Target, an OB domain-containing protein from unclassified Acidobacteriota (possibly one domain of it): MELLETKQSATQTTIDIVGQVKNISTREVSGVTVYCDFQDAAGKSVRVVEGQLDTDPLAPNKISTFKISTRSSPEVKRFNVTFAQIFGGRLVTKDSRKP

Starting nanobody, numbered sequentially along the chain: EVQLVESGGGLVQPGGSLRLSCAASGRTFSIDALAWFRQAPGQEREFVAGIDLRFGKFLYADSVRGRFTNSRDNSKNTLYLQMNSLRAEDTAVYYCAAETLRYDRAGGLRNYADYWGQGTLVTVSS

Predicted complex (target, then binder):
């Protein structure tokens, strides 16, 4: 999986992460879970939120969007995104996001 | 602890149908996914069909899409596999499997436990 982009937005009540991921393997992937680990300034996990890809199954070289939402928390300063497949464990992720 | 009990295997002619059942019991609230796998002699175990219980999403391997249908009975914690238009290449031992995932805050996502049934033999032969 190649993580192409994430955008964070926040209100007083919610934090949203919207992103794009590409299947860079030669095989279709299905049953993909998005894990967003929301972290404090030190990188310690505050909360992990699960979501799905908007396109599942995802064909080789195709891109899917995803959205993760959680309640706003003042301690949350960072986030990390990972992907897993049902009965397949953690998917290798290439981070191609630009600063 | 989770126990998985398969039933419904047997001998069937090509083009026939079978319905497999997988009953889950024990600490079933911890299960994130249920699935059917199969293994033919001399082959690796392969995913057939399943459900992500967190999202209610049914999943199918390409080789069975359109012929096999998953369903479940929420009141019984039972996953069903309806197998139609059976072919000789569908001959295998069919296993029910359950997955529990845990997110390890220090190390990221890790599989916590996988549970497997004993298997039920499906033979498709003329």
């Amino acid at each position: 999986m190649e993580l192409l982009e994430t955008k964070q937005s926040a209100t007083q009540t919610t934090i949203d992460i919207v992103g794009q991921v590409k299947n860079i393997s030669t095989r279709e992937v299905s049953g993909v879970t998005v894990y967003c680990d929301f972290q404090d300034a030190a990188g310690k996990s505050v909360r992990v939120v699960e979501g799905q890809l908007d396109t599942d199954p995802l064909a080789p070289n195709k891109i899917s969007t995803f959205k993760i939402s959680t309640r706003s928390s003042p301690e949350v300063k960072r986030f990390n995104v990972t992907f897993a497949q049902i009965f397949g464990g953690r998917l290798v992720t290439k981070d191609s996001r630009k600063p | 602890e989770v126990q998985l009990v398969e039933s419904g295997g047997g001998l069937v002619q090509p083009g026939g149908s079978l319905r497999l059942s997988c009953a889950a019991s024990g600490r079933t609230f911890s299960i994130d996914a249920l699935a059917w796998f199969r293994q033919a002699p001399g082959q690796e175990r392969e995913f057939v069909a399943g459900i992500d219980l967190r999202f209610g999403k049914f999943l199918y391997a390409d080789s069975v899409r359109g012929r096999f249908t998953n369903s479940r009975d929420n009141s019984k914690n039972t996953l069903y596999l309806q197998m139609n238009s059976l072919r000789a290449e569908d001959t295998a031992v069919y296993y029910c499997a359950a997955e529990t995932l845990r997110y390890d805050r220090a190390g990221g996502l890790r599989n916590y436990a996988d549970y497997w049934g004993q298997g039920t033999l499906v033979t498709v032969s003329s």

The site is a face of target strands bearing T33, Y35, V48 and E50, bordered by loops. One loop presents I86 and F87, and binder A33, A35, F37, A97 and E99 gather around the F87 ring. In CDR2, R54 and K57 form salt bridges with target E50 and D56, while F55 lies across target T33, E50, G51 and Q52. CDR3 covers target Y35 and reaches S45. Every structure and binding outcome here is predicted, and none is measured. Each step mutates the template, the best binder so far.

Step 1 combines L34→Y, F55→Y and A98→G, and by the model the variant is less likely to bind. Y55 hydrogen-bonds to target E50 but keeps close packing only with Q52, so the new bond may not repay the lost surface. Positions 34 and 98 only graze target F87, before and after.

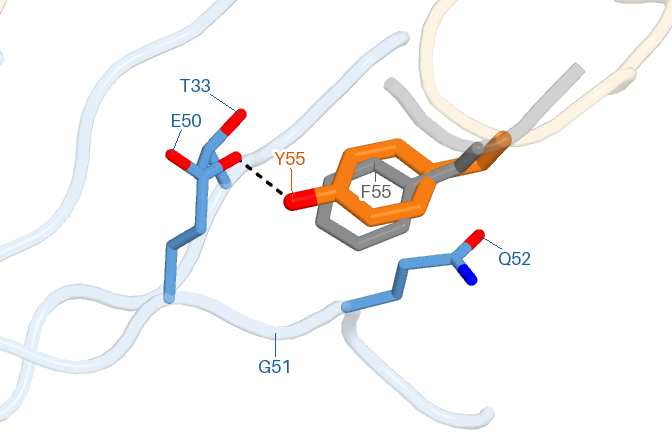
F55→Y beside target T33, E50, G51 and Q52, with the old side chain gray, the new one orange and target residues blue. The close-ups each come from a single predicted structure, whose polar contacts are dashed; some don't hold up in repeat predictions, and the text doesn't count them.

Step 2, R54→K with L59→G and A97→Y, makes predicted binding far less likely, and no reliable complex emerges. Glycine removes the side chain resting on target G31 and I86, tyrosine may crowd target F87, and lysine offers fewer hydrogen-bonding options. Their effects cannot be separated.

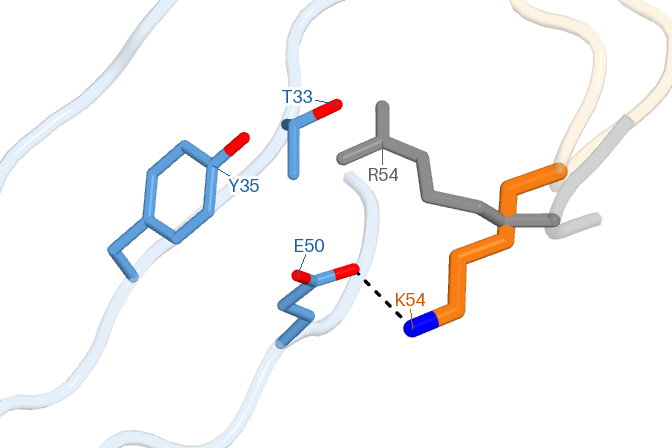
R54→K near target T33, Y35 and E50.

In step 3, K57→E alone leaves the binder far less likely to bind, with no dependable modelled pose. The lysine pairs with target D56, so glutamate probably turns attraction into repulsion.

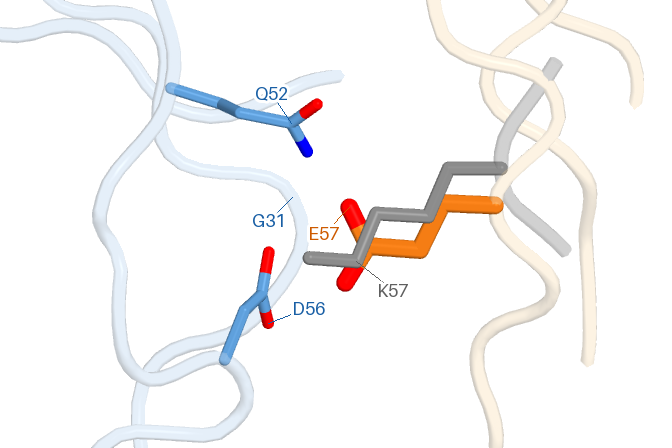
K57→E near target G31, Q52 and D56.

Step 4 makes R110→L, and the predicted likelihood of binding is essentially unchanged. Leucine settles on target Y35, where arginine has no stable contact, but binder L109 leaves target Y35 and A84. One contact seems to replace another.

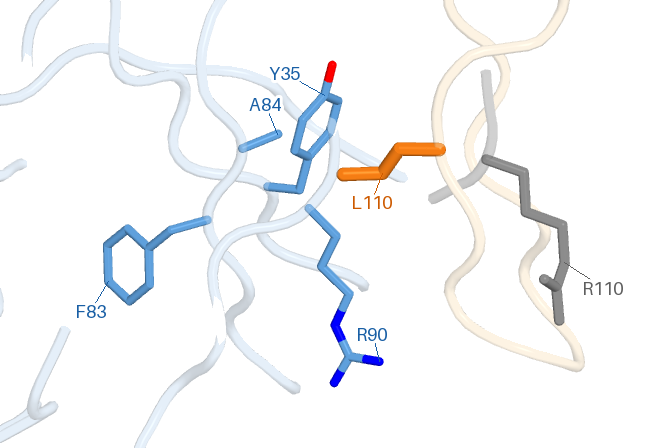
R110→L among target Y35, F83, A84 and R90.

With D52→L, R102→I and R110→L in step 5, the model again finds binding about as likely. L52 rests on target G31 and I86, while I102 and L110 only brush the surface. The pose shifts, and CDR3 gains backbone hydrogen bonds to target F87 and R90, perhaps offset by binder R54 losing its bonds to target T33 and Y35.

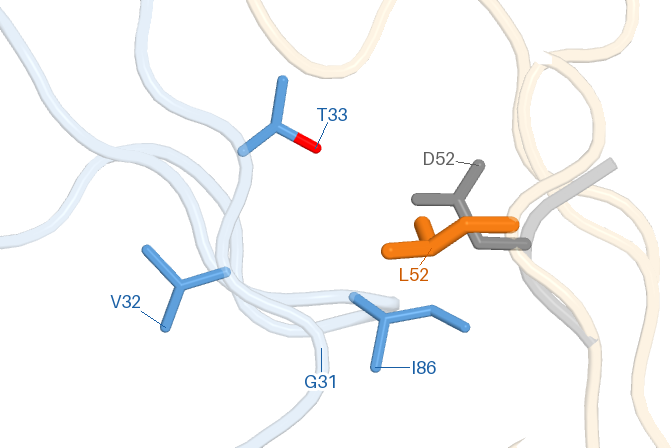
D52→L beside target G31, V32, T33 and I86.

Step 6 introduces Y112→F, which is more likely to bind, by the model, and becomes the template. Previously without a stable contact, residue 112 now forms a backbone hydrogen bond with target F87. Losing the hydroxyl presumably helps indirectly, by letting CDR3 settle differently. Binder R110 also reaches target F87 and binder R65 pairs with target E28, although L109 loses its packing.

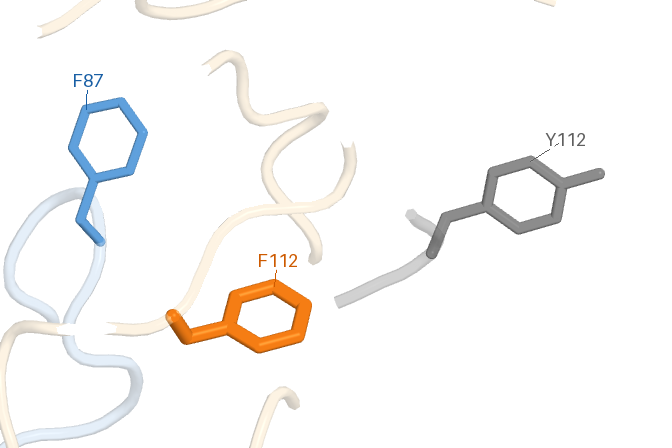
Y112→F at target F87, with the old binder laid onto the new pose.

Step 7 brings F55→V, D104→P and F112→L; binding becomes much less likely, and the model finds no convincing pose. Valine cannot match the ring's coverage of target E50, G51 and Q52, and proline may distort CDR3, but no single cause is isolated.

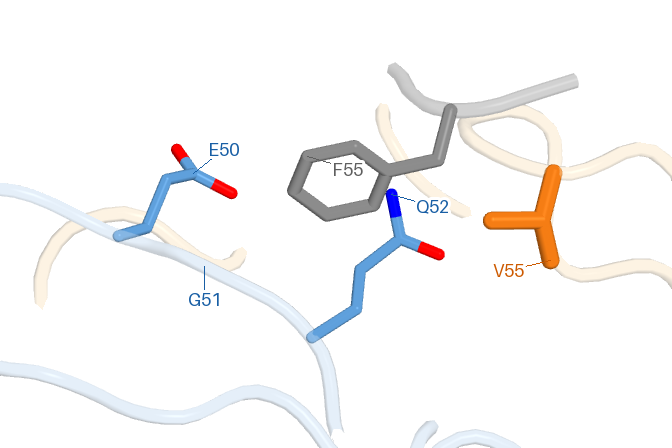
F55→V near target E50, G51 and Q52.

A35→Q, D104→E and A113→S, in step 8, also make predicted binding far less likely, leaving no trustworthy complex. Both alanines lie against target F87, where larger or more polar groups may fit poorly. D104 has only marginal contact with target R90.

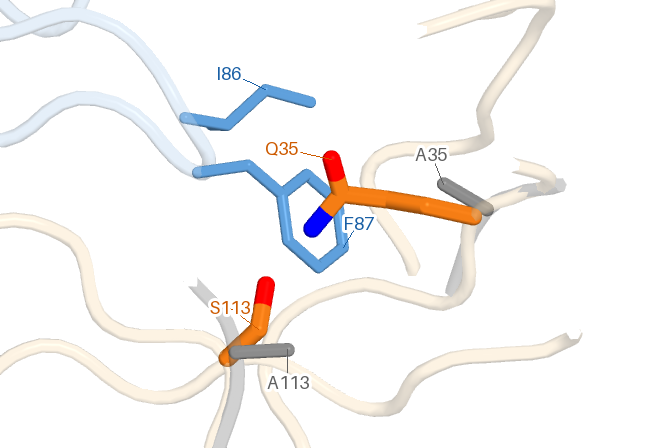
A35→Q and A113→S near target I86 and F87, with the variant laid onto the earlier design's pose.

In step 9, A33→S and K57→T lower the modelled likelihood of binding. Serine sits more loosely against target I86 and F87. Threonine keeps a hydrogen bond to target Q52 but loses the packing and salt bridge with D56, a plausible cost in this pose.

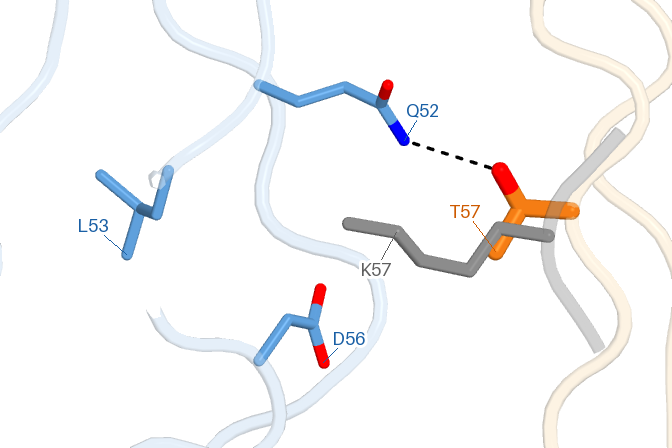
K57→T near target Q52, L53 and D56.

Step 10 combines D52→L, L109→E and D114→Y. The variant is predicted to be more likely to bind, and all three mutations enter the template. L52 covers target G31 and I86, and Y114 joins the residues around target F87, so nonpolar surface now meets side chains better suited to it than aspartate. E109 has no stable contact. The pose shifts, bringing binder L101 onto target Y35 and binder Y103 into a hydrogen bond with target E50, while the K57 salt bridge is lost. Credit belongs to the combination.

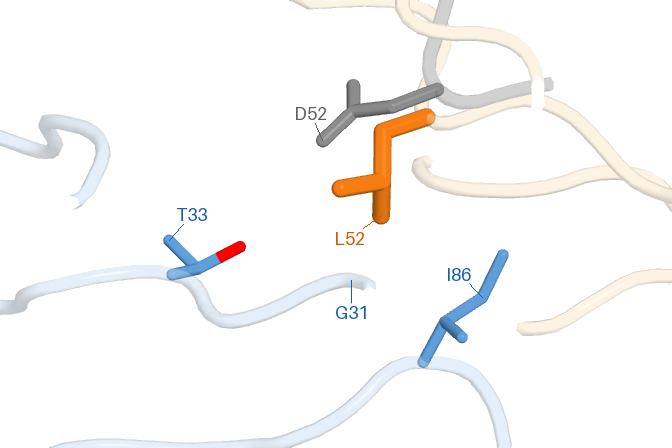
D52→L beside target G31, T33 and I86.

After L101→F, A106→V and Y114→R in step 11, the model rates binding less likely. F101 and R114 still touch target Y35 and F87, respectively, while V106 loses a glancing contact with target S45. Binder Y103 comes away from target Y35 and E50, possibly displaced by the bulkier F101.

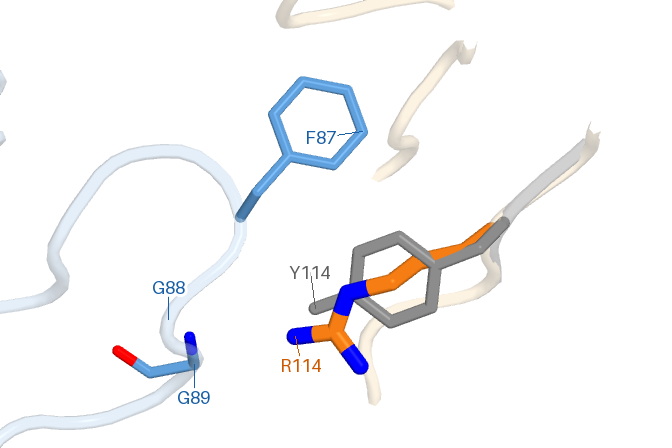
Y114→R beside target F87, G88 and G89.

Step 12, with F55→V, L101→M and G107→S, is likewise less likely to bind in the model. Valine gives up the ring's broad footprint and merely grazes target Q52, and binder R54 loses its salt bridge to target E50. M101 stays on target Y35, and S107 makes no lasting contact.

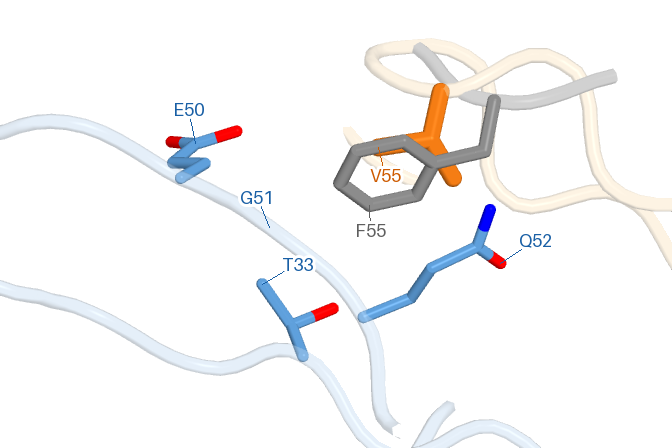
F55→V against target T33, E50, G51 and Q52.

Step 13 makes A33→L, F55→N and Y114→Q. Predicted binding is far less likely, with no credible pose. Two packing rings give way to polar amides, and leucine may be too large beside target I86 and F87.

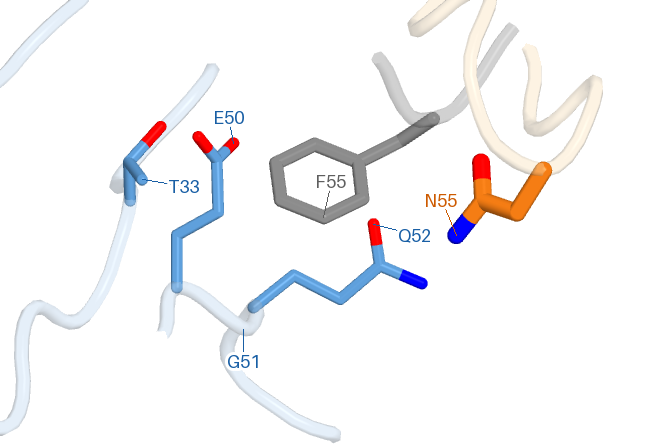
F55→N near target T33, E50, G51 and Q52.

In step 14, L101→V and R110→L make binding more likely, by the model, and both are carried forward. R110 sits close to the like charge of target R90; leucine removes that charge and packs against target Y35, T82 and R90. V101 draws back from target Y35, binder Y103 switches its hydrogen bond from target E50 to D37, and binder R105 bonds to the target S45 backbone. R110→L makes no difference in step 4, so any benefit probably depends on the altered template or on V101.

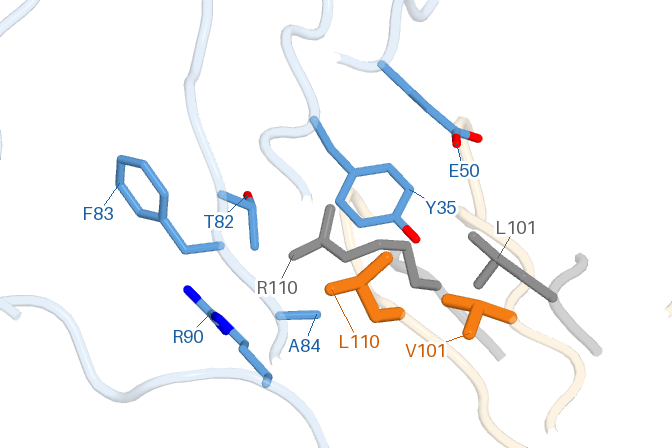
R110→L and L101→V among target Y35, E50, T82, F83, A84 and R90.

Step 15 tries L34→K, F55→L and R105→H, and the modelled chance of binding falls. Histidine still bonds to target S45 but loses arginine's backbone bonds to target S45 and V46 and its packing on V48. L55 retains only target G51, and K34 stays peripheral. Restoring the K57 salt bridge evidently does not compensate.

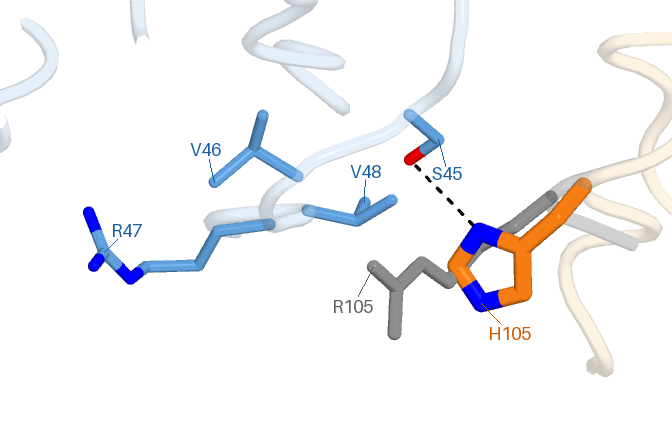
R105→H beside target S45, V46, R47 and V48.

A33→S and R54→K, in step 16, leave predicted binding about as likely as before. Serine stays against target I86 and F87, and lysine preserves the salt bridge with target E50. This tolerance hints that the companion mutations matter more in steps 2 and 9, although the template differs.

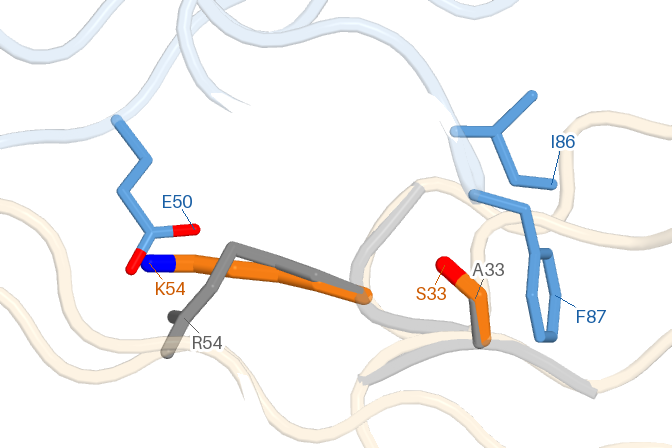
A33→S and R54→K near target E50, I86 and F87.

Step 17 combines L34→I, A97→H and R105→L, and is far less likely to bind, by the model. Leucine cannot reproduce arginine's hydrogen bonds and only skims target S45 and V48. H97 still meets target F87 but may crowd it, while I34 remains marginal.

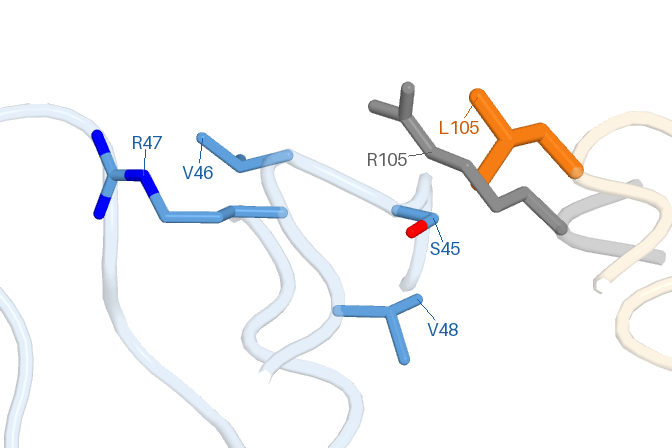
R105→L beside target S45, V46, R47 and V48.

With L34→M and G108→H in step 18, the model sees no real change in the likelihood of binding. Unlike glycine, H108 hydrogen-bonds to target D37 and the G43 backbone and rests on S45. M34 stays peripheral, and binder A33 loses its packing on target F87. The added contacts bring no evident gain.

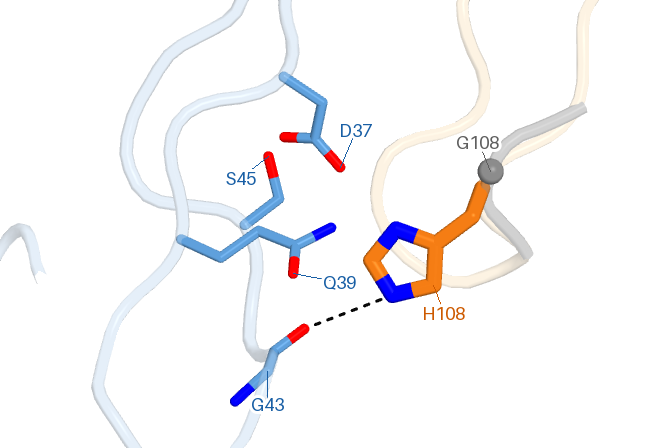
G108→H among target D37, Q39, G43 and S45.

Step 19, I51→T with L110→I, reduces the predicted likelihood of binding. Isoleucine keeps target Y35 and R90 but misses T82. Position 51 only grazes target I86 either way, yet binder F55, K57 and L59 each lose packing, suggesting that threonine supports CDR2 less well.

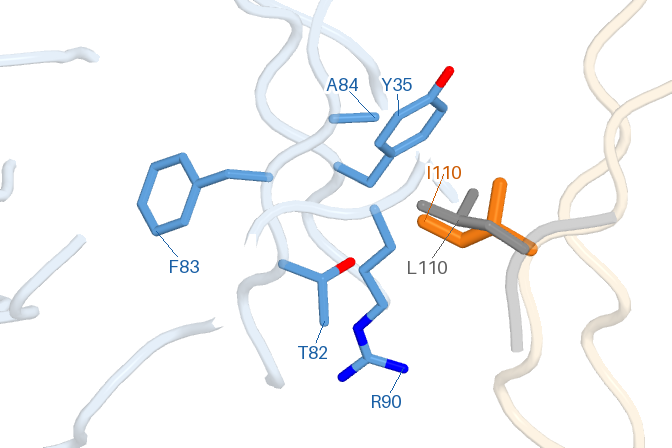
L110→I among target Y35, T82, F83, A84 and R90.

The best design is the template from step 14, carrying D52→L, L101→V, L109→E, R110→L, Y112→F and D114→Y. By the model, it is far more likely to bind than the starting nanobody, and its interface is confidently predicted.

Final sequence: EVQLVESGGGLVQPGGSLRLSCAASGRTFSIDALAWFRQAPGQEREFVAGILLRFGKFLYADSVRGRFTNSRDNSKNTLYLQMNSLRAEDTAVYYCAAETVRYDRAGGELNFAYYWGQGTLVTVSS

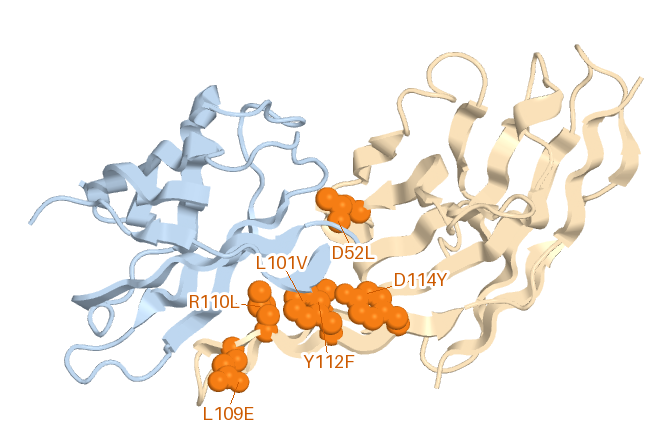
The whole final complex, with the target pale blue, the binder pale orange and side chains that differ from the start as orange spheres.

The predictions favor a mostly nonpolar enclosure for target I86 and F87: small residues at binder 33, 35 and 97, with F37, leucines at 52 and 59, and tyrosine at 114, plus E99 bonding to the loop's backbone. Across the strands, they favor phenylalanine at 55, Y103 over target Y35 and V48, leucine at 110 between target Y35, T82 and R90, and phenylalanine at 112 against target A84, G89 and R90. Polar anchors complete the interface, with arginine or lysine at 54 for target E50 and arginine at 105 for the backbone of target S45 and V46.

The clearest thing to avoid is a negative charge at 57, beside target D56. Variants that replace F55 or R105, or enlarge the alanines around target F87, are also consistently less likely to bind in the model, although each carries other mutations that may share the blame.